Q: The target is poly [ADP-ribose] polymerase from Dictyostelium purpureum, possibly a single domain of it: MTPGNEKRRFHGTKIQCSLGINGNTNICTSSTCAVCRIIETSFILPVHSNKSHFLRFGPGIYFSSVSSKSNDYTNVLNGNKYMFLANVLVGKGEKYANNNQNITSPNPGYDSVLGETGFALNHDELIVYNIDQAKPSYLIIYS

The starting binder is a nanobody: QVQLVESGGGLVQPGRSLRLSCAASGYDFSYLSMAWYRQAPGKQRELVASIYIFGVAKYADSVKGRFTISRDNGKNTVYLQMNSLKPEDTAVYYCNVKYGNYWGQGTQVTVSS

Co-folded model of the target and the binder:
């Protein structure tokens, strides 16, 4: 891991409880409430599923440098959306211009994947494949 | 590379206490959720306790109320305080990065008269 390459990145995800509603600070125990699971356990890697789950750069943890991109992964519950600002140990990023759903780790010598799925090659997605590379820092509740 | 070194095991009589330590190095410990597992001879390795990055702890039913997991991020160390030890707690105890594949070498705990 390259020292000193820690970045702040957005992570949008799903809420299934009333956290942050009417001053509620209690995290729930539901396995389907990704916000609360991340607060409790930090980020974990996706588990394999036979559902139609498509990951553009394989089974990693996805972050964005822009909040509008991470907003695409949120849901609305009781009028609110939920997004994390996370610390991420990026290290040396391996750049990908095209989707590659077969990735399970960066190539040797790299620590993360920098992905581009849009118009320009600006690599606005960051993917890490180890749970020790990211932690939540702030939860942003917005509408 | 995360390296994990367990210590504090030994031979003790039933009803006594031990404190296990696991020193972690090679990574920023504040990013690591940690666990203790144990493996008795001829048995599968089993989860004993977990502690997440913000200090939430969870325990196997067999040790609830007797064992306490804790962490000191300033010392890069996770602890397992084992009180009221029973012969069935006899095992090699392993420290592990939760949801990862980093394991220590283990420390032997033997509870017998």
């Amino acid at each position: 891991m390259t020292p000193g390459n820690e970045k702040r990145r957005f992570h949008g995800t799903k809420i299934q409880c009333s956290l942050g509603i009417n001053g509620n600070t209690n995290i729930c125990t539901s396995s389907t409430c990704a916000v609360c699971r991340i607060i409790e356990t930090s980020f974990i890697l996706p588990v394999h599923s036979n559902k139609s789950h498509f990951l553009r750069f394989g089974p990693g943890i996805y972050f964005s440098s822009v909040s509008s991109k991470s907003n695409d992964y949120t849901n609305v519950l009781n009028g609110n959306k939920y997004m994390f600002l996370a610390n991420v140990l990026v290290g040396k990023g391996e750049k990908y211009a095209n989707n590659n759903q077969n990735i399970t780790s960066p190539n040797p010598g790299y620590d993360s994947v920098l992905g581009e799925t849009g118009f320009a090659l600006n690599h606005d997605e960051l993917i890490v494949y180890n749970i020790d590379q990211a932690k939540p820092s702030y939860l942003i509740i917005y509408s | 590379q995360v390296q994990l070194v367990e210590s504090g095991g030994g031979l003790v009589q039933p009803g006594r206490s031990l404190r296990l330590s696991c020193a972690a190095s090679g990574y920023d410990f504040s990013y690591l959720s940690m666990a203790w597992y144990r493996q008795a001879p001829g048995k599968q390795r089993e989860l004993v306790a977990s502690i997440y990055i913000f200090g939430v702890a969870k325990y196997a039913d067999s040790v609830k109320g007797r064992f306490t997991i804790s962490r000191d991020n300033g010392k890069n160390t996770v602890y397992l305080q084992m009180n009221s030890l029973k012969p069935e707690d006899t095992a090699v105890y392993y420290c592990n990065v939760k949801y990862g594949n980093y394991w220590g070498q283990g420390t032997q705990v033997t509870v017998s008269s």

Which site are we looking at?

A: The main patch combines the target's helical Ile39 to Thr41, loop residues Ser42 to Ile44 and Ile131 to Gln133, and strand residues including Glu6, Asn87, Leu89 and Ala134 to Ser137. Numbering runs sequentially along each chain, without an antibody scheme. All structures and binding outcomes here are computed, and none has been measured.

Each candidate is compared with the template, the best design so far. Initially that is the starting nanobody, which has no reliable predicted pose and so no contacts to assign.

Q: Is Y31L, in the binder's CDR1, a stronger or weaker binder than the template?

A: Weaker, by prediction. With leucine replacing the aromatic ring, the pose remains uncertain, so contacts offer no explanation.

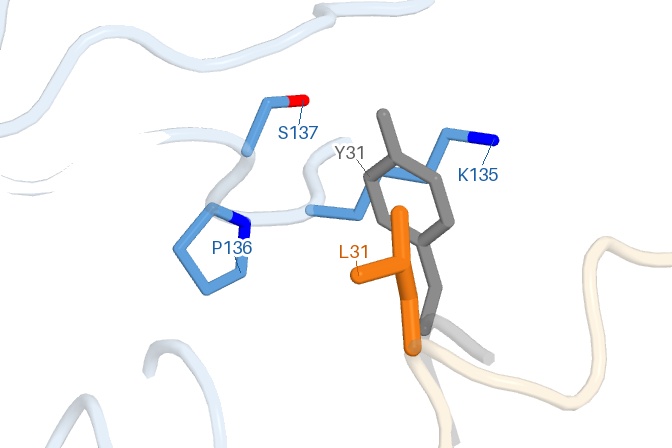
Y31L near target Lys135, Pro136 and Ser137, with the old binder overlaid on the new pose, the old side chain gray, the new one orange and target residues blue. Only one of the repeated predictions is pictured each time, with dashes for its possible hydrogen bonds; a bond that most other predictions lack is treated as absent in the text.

Q: Is binding preserved with Y31H+K98I, which changes CDR1 and CDR3?

A: No, predicted binding is reduced. No dependable pose emerges, and this candidate cannot separate the two mutations.

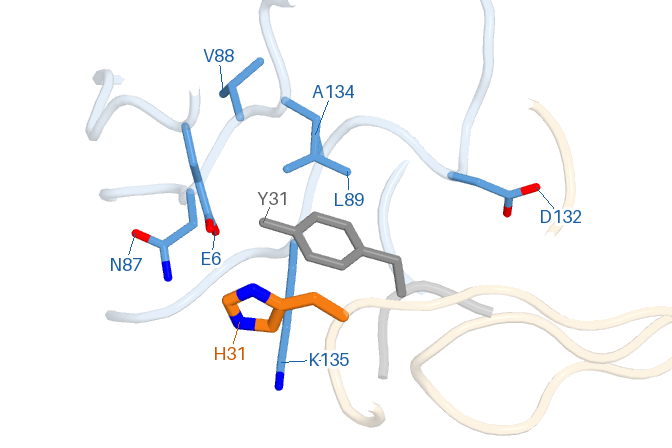
Y31H with target Glu6, Asn87, Leu89, Asp132 and Lys135.

Q: If K98I+G100P were made, both in CDR3, would the nanobody lose grip?

A: Yes, its grip is expected to loosen. The pair removes a charge and restricts a flexible backbone, but without a credible pose the cause is unclear.

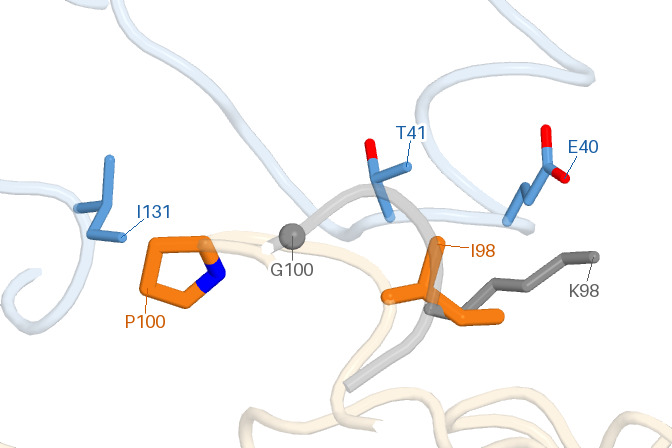
K98I+G100P near target Glu40, Thr41 and Ile131, with the old binder overlaid on the new pose.

Q: How does L32H, in CDR1, affect the bound state?

A: The modelled bound state is destabilised. Histidine is more polar than leucine, though the placement is too uncertain to say whether that matters.

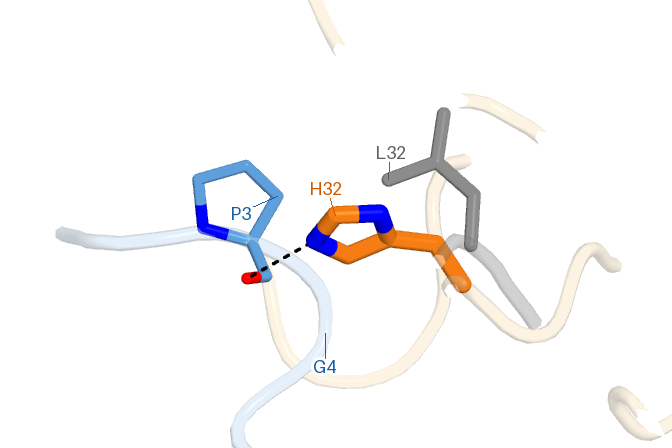
L32H near target Pro3 and Gly4, with the old binder overlaid on the new pose.

Q: Is Y31H alone stronger or weaker than the template?

A: It is predicted to be weaker, again with no settled pose. Histidine is therefore a setback here even without K98I.

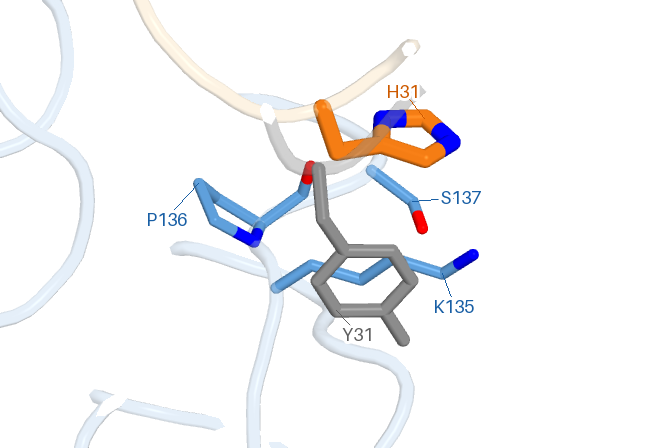
Y31H near target Lys135, Pro136 and Ser137, with the old binder overlaid on the new pose.

Q: Does Y31Q+K58S, spanning CDR1 and CDR2, preserve binding?

A: No, computed binding drops. The pose is unresolved, and either mutation could be responsible. The starting sequence remains the template.

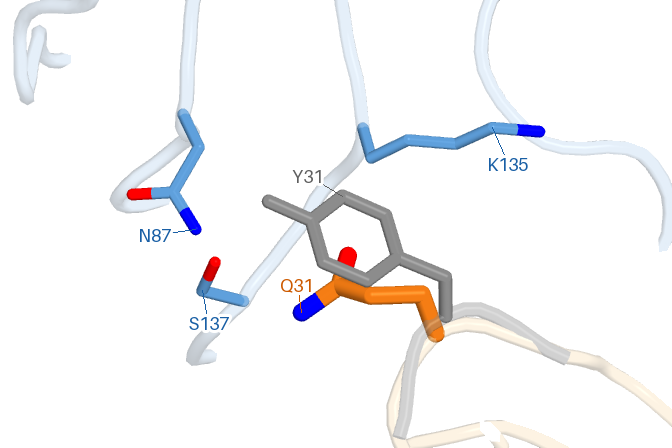
Y31Q near target Asn87, Lys135 and Ser137, with the old binder overlaid on the new pose.

Q: Would D28N, which neutralises an acid in CDR1, cost the nanobody its grip?

A: No, its predicted grip tightens, and a credible pose appears. Asn28 packs against the target's Leu89 and Asp132, hydrogen bonding to both the side chain and backbone of Asp132. Aspartate would probably repel that acid, whereas the similarly sized amide can donate hydrogen bonds to it. This becomes the template.

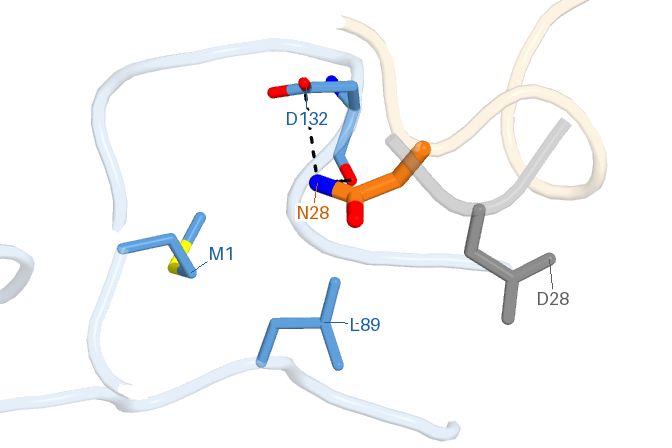
D28N with target Met1, Leu89 and Asp132.

Q: The binder's Tyr31 now hydrogen bonds to target Glu6 and rests against Leu89 and Asp132 through Lys135. What does Y31G do to the bound state?

A: It is greatly destabilised in the prediction, and the pose is no longer trustworthy. Glycine removes both ring and hydroxyl, which suggests that Tyr31 anchors the interface.

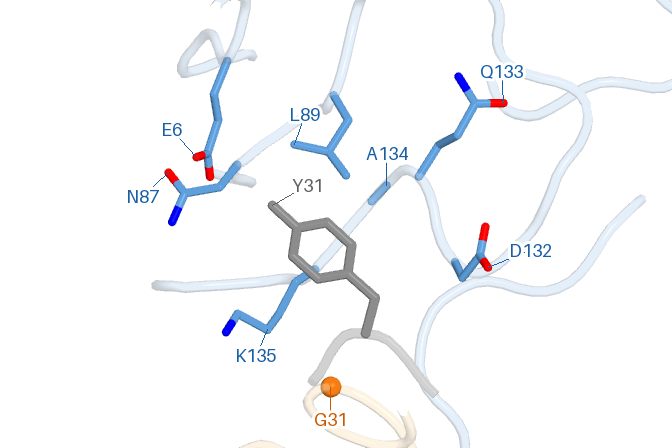
Y31G with target Glu6, Asn87, Leu89 and Asp132 through Lys135.

Q: The binder's Tyr52, in CDR2, lies against target Glu40 and Thr41, and its Tyr99, in CDR3, against Thr41 and Ile44. Is Y52N+Y99Q stronger or weaker?

A: Much stronger, as modelled. Asn52 hydrogen bonds to the backbone of target Ile39. Gln99 fits against Thr41, Ser42, Ile44 and Ile131, with hydrogen bonds to Ser42 and the Phe43 backbone.

Elsewhere, the binder's Ser33 gains packing and a hydrogen bond to the backbone at Thr41, and its Tyr102 reaches Ile131, while its Ile53 leaves Ser42. Slimmer amides may let the binder settle closer to exposed backbone, though neither mutation can take sole credit. Both enter the template.

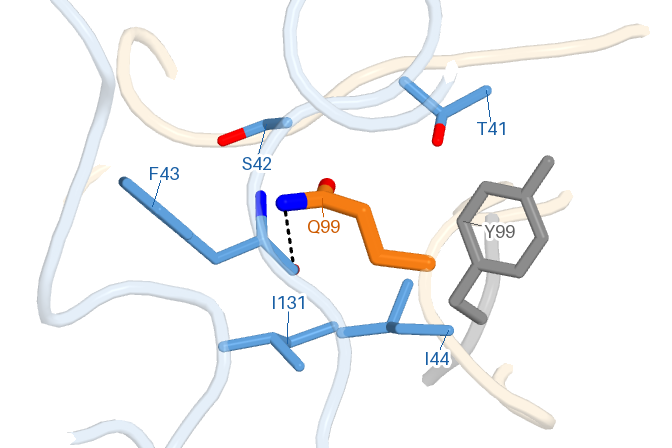
Y99Q with target Thr41 through Ile44 and Ile131.

Q: Ala57, in the binder's CDR2, has no consistent target contact. Is binding preserved with A57T?

A: Yes, predicted binding is essentially preserved. Threonine makes no lasting contact either, which probably explains the indifference. The template keeps alanine.

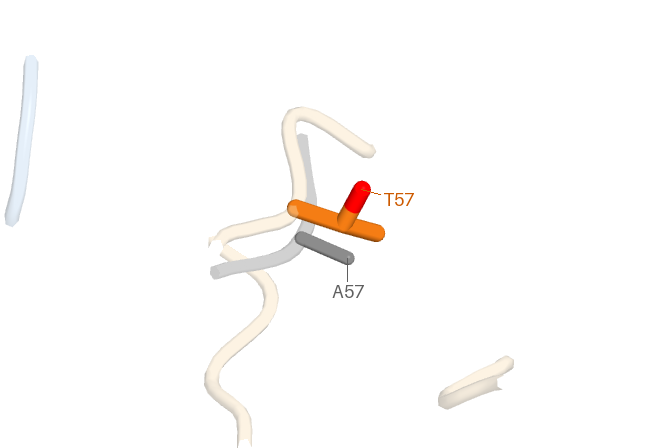
A57T, with no target residue close enough to be drawn.

Q: Ser30, in the binder's CDR1, hydrogen bonds to target Lys135. Would S30R lose grip?

A: Yes, the computed grip loosens. Arg30 forms a salt bridge with target Glu6 but brings positive charge close to Lys135. The binder's Asn28 gains a hydrogen bond to the Asp132 backbone, while Gln99 loses its bond to Ser42. Repulsion and bulk may outweigh the salt bridge, so serine stays.

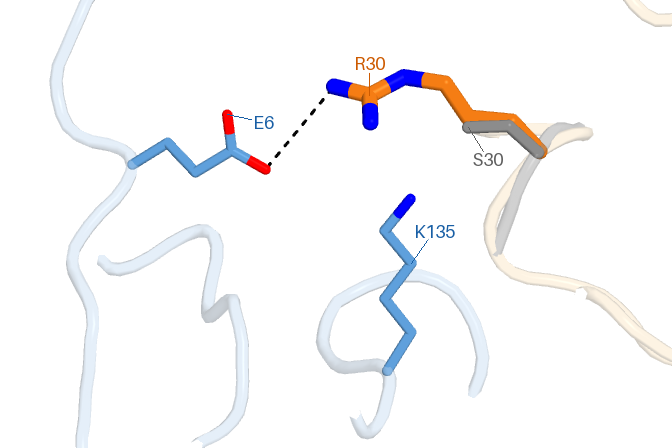
S30R with target Glu6 and Lys135.

Q: The binder's Tyr31 still bonds to Glu6, and its packing now includes Asn87. How would you characterise the impact of Y31D?

A: The predicted bound state is severely destabilised, with no reliable pose left. Aspartate likely fails to fill the ring's space and adds negative charge near the target's Glu6 and Asp132.

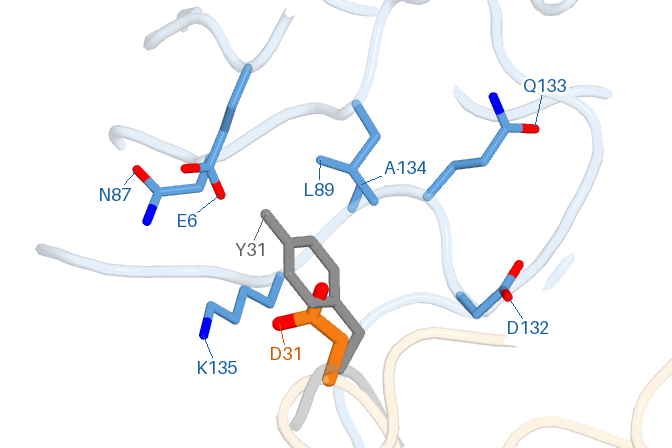
Y31D overlaid on the template's pose, with target Glu6, Asn87, Leu89 and Asp132 through Lys135.

Q: Ile53, in the binder's CDR2, leans on target Lys135 and Pro136. Is I53D stronger or weaker?

A: Weaker, according to the prediction. Asp53 makes a salt bridge and a backbone hydrogen bond with Lys135, and the binder's Tyr27 gains contacts with target Asp111 and Asp132. However, Asn52 loses its bond to the Ile39 backbone. Stripping water from a charged group and disturbing the neighbouring residue may cost more than the new contacts return.

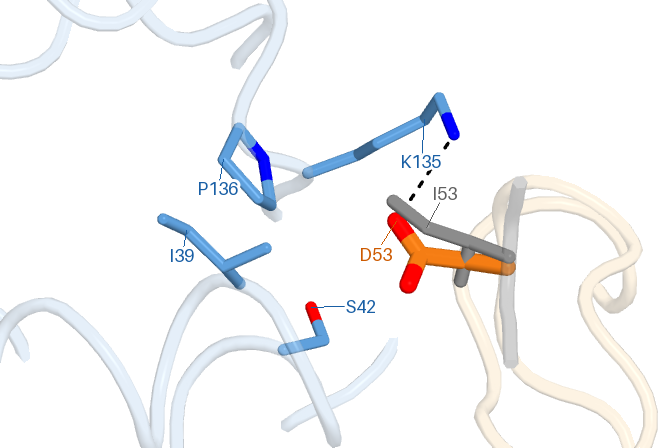
I53D with target Ile39, Ser42, Lys135 and Pro136.

Q: The binder's Leu32 sits against target Ile131 and Asp132. Is binding preserved with L32E?

A: No, predicted binding falls sharply and the pose becomes uncertain. Glutamate would put an acid beside Asp132 and against hydrophobic Ile131. Together with L32H, this suggests a preference for a nonpolar side chain.

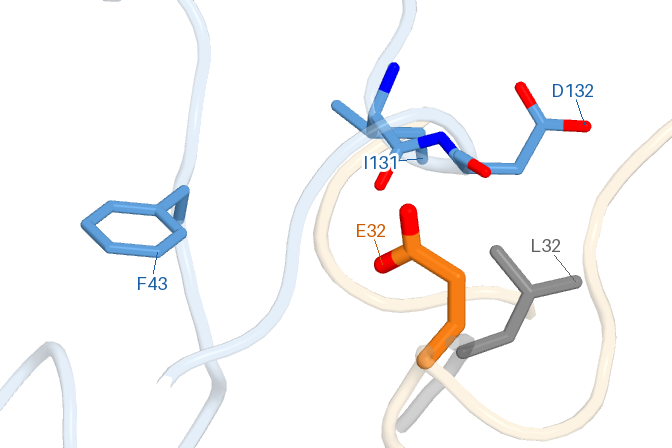
L32E overlaid on the template's pose, with target Phe43, Ile131 and Asp132.

Q: Y31F+N52Y changes the binder residues that hydrogen bond to target Glu6 and the Ile39 backbone. Would it lose grip?

A: Yes, its grip is expected to loosen greatly. Phe31 keeps the ring's packing but lacks the hydroxyl for Glu6. Tyr52 rests on Glu40 without the Ile39 bond. The binder's Ser33 and Gln99 also lose their hydrogen bonds along Thr41 to Phe43, although Asn28 gains one to the Asp132 backbone. Packing alone seems a poor substitute for these polar contacts, but the two mutations' shares of the loss are unknown.

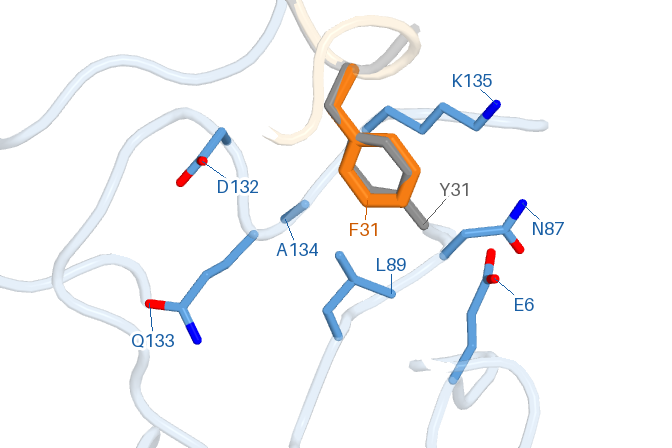
Y31F with target Glu6, Asn87, Leu89 and Asp132 through Lys135.

Q: Gly100, in the binder's CDR3, only grazes target Ile131. What is the impact of G100N on the bound state?

A: It is stabilised in the model. Asn100 packs against Ile131, and Asn28 gains a hydrogen bond to the Asp132 backbone. In exchange, the binder's Leu32 leaves Ile131, and Gln99 gives up its bonds to Ser42 and Phe43. The contacts don't fully explain the gain, but asparagine may fill a gap and steady the loop. G100N joins the template.

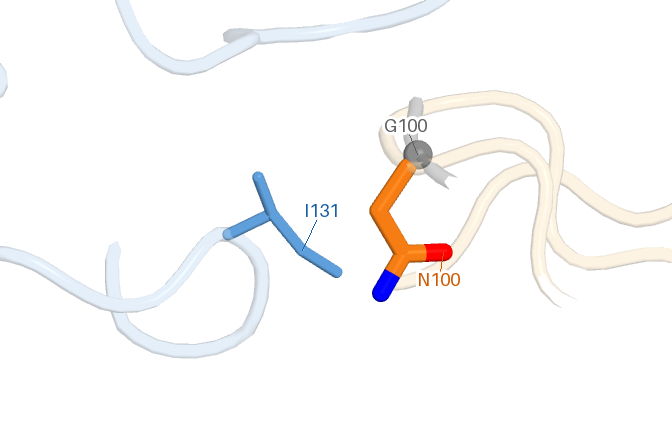
G100N with target Ile131.

Q: Is I53T stronger or weaker, given that the binder's Ile53 lies against Lys135 and Pro136?

A: Stronger, by prediction. Thr53 keeps contact with Lys135 but not Pro136, while the binder's Phe54 picks up packing on Ser137, and Tyr31 on Asn87. Threonine retains isoleucine's branching in a smaller side chain, without aspartate's charge, which may let its neighbours seat better. It is carried forward.

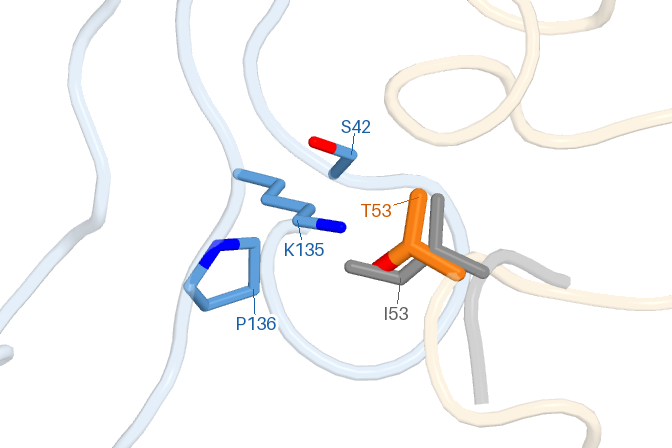
I53T with target Ser42, Lys135 and Pro136.

Q: In this template the binder's Ser30 just brushes target Lys135. Does S30T preserve binding?

A: Yes, computed binding is about the same. Threonine's contact with Lys135 is equally slight, so its extra methyl seems to add little. Serine is retained.

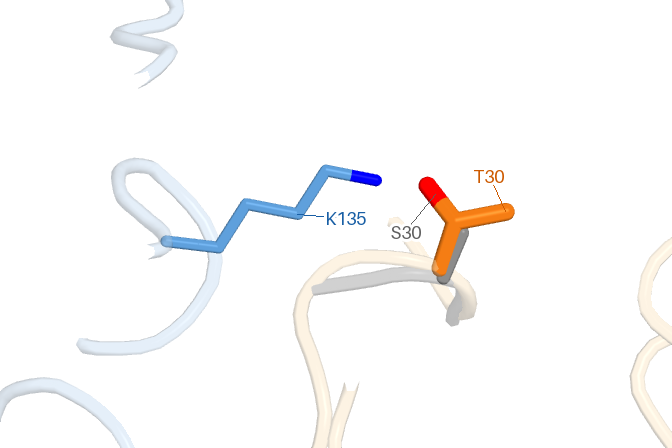
S30T with target Lys135.

Q: Which design is best overall?

A: D28N+Y52N+I53T+Y99Q+G100N, which has a confidently modelled interface and is predicted to bind far better than the start: QVQLVESGGGLVQPGRSLRLSCAASGYNFSYLSMAWYRQAPGKQRELVASINTFGVAKYADSVKGRFTISRDNGKNTVYLQMNSLKPEDTAVYYCNVKQNNYWGQGTQVTVSS

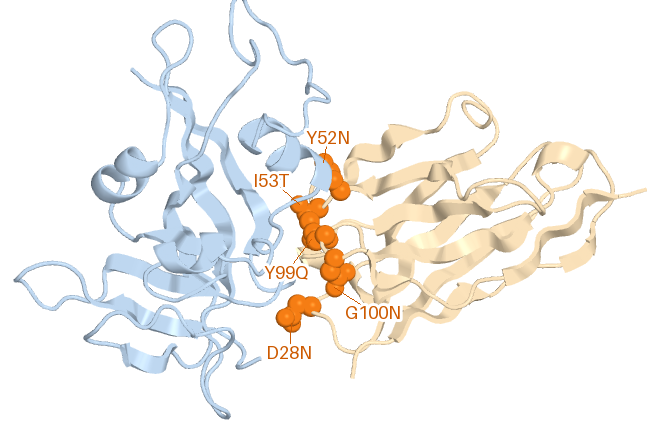
The final complex, with the target pale blue, the binder pale orange and side chains that differ from the start shown as orange spheres.

Q: What does this target want from a binder?

A: In CDR1, the predictions favor Tyr31, with its ring against the target's Asn87, Leu89 and Asp132 through Lys135, and a hydrogen bond to Glu6. Every candidate replacing it fares worse. Target Asp132 is best met by a neutral hydrogen bond donor at binder position 28 and a nonpolar leucine at 32, with Tyr27 alongside.

Around target Ile39 to Ile44, they favor the amides Asn52 and Gln99, as a pair, over tyrosines. Asn52 bonds to the Ile39 backbone, while Gln99 ends up contributing packing and is joined on Ile131 by Asn100. Binder position 53 suits a small, uncharged threonine against Lys135, next to Phe54 on Pro136 and Ser137. The binder's Lys58 forms a salt bridge with Glu40, though its contribution is never isolated. Positions 30 and 57 tolerate threonine without benefit.

The predictions argue against acids at binder positions 28, 31, 32 and 53, and against arginine at 30, beside target Lys135. Both candidates whose mutation adds a salt bridge are predicted to bind more weakly, so well-fitted neutral side chains are the favored choice at those positions.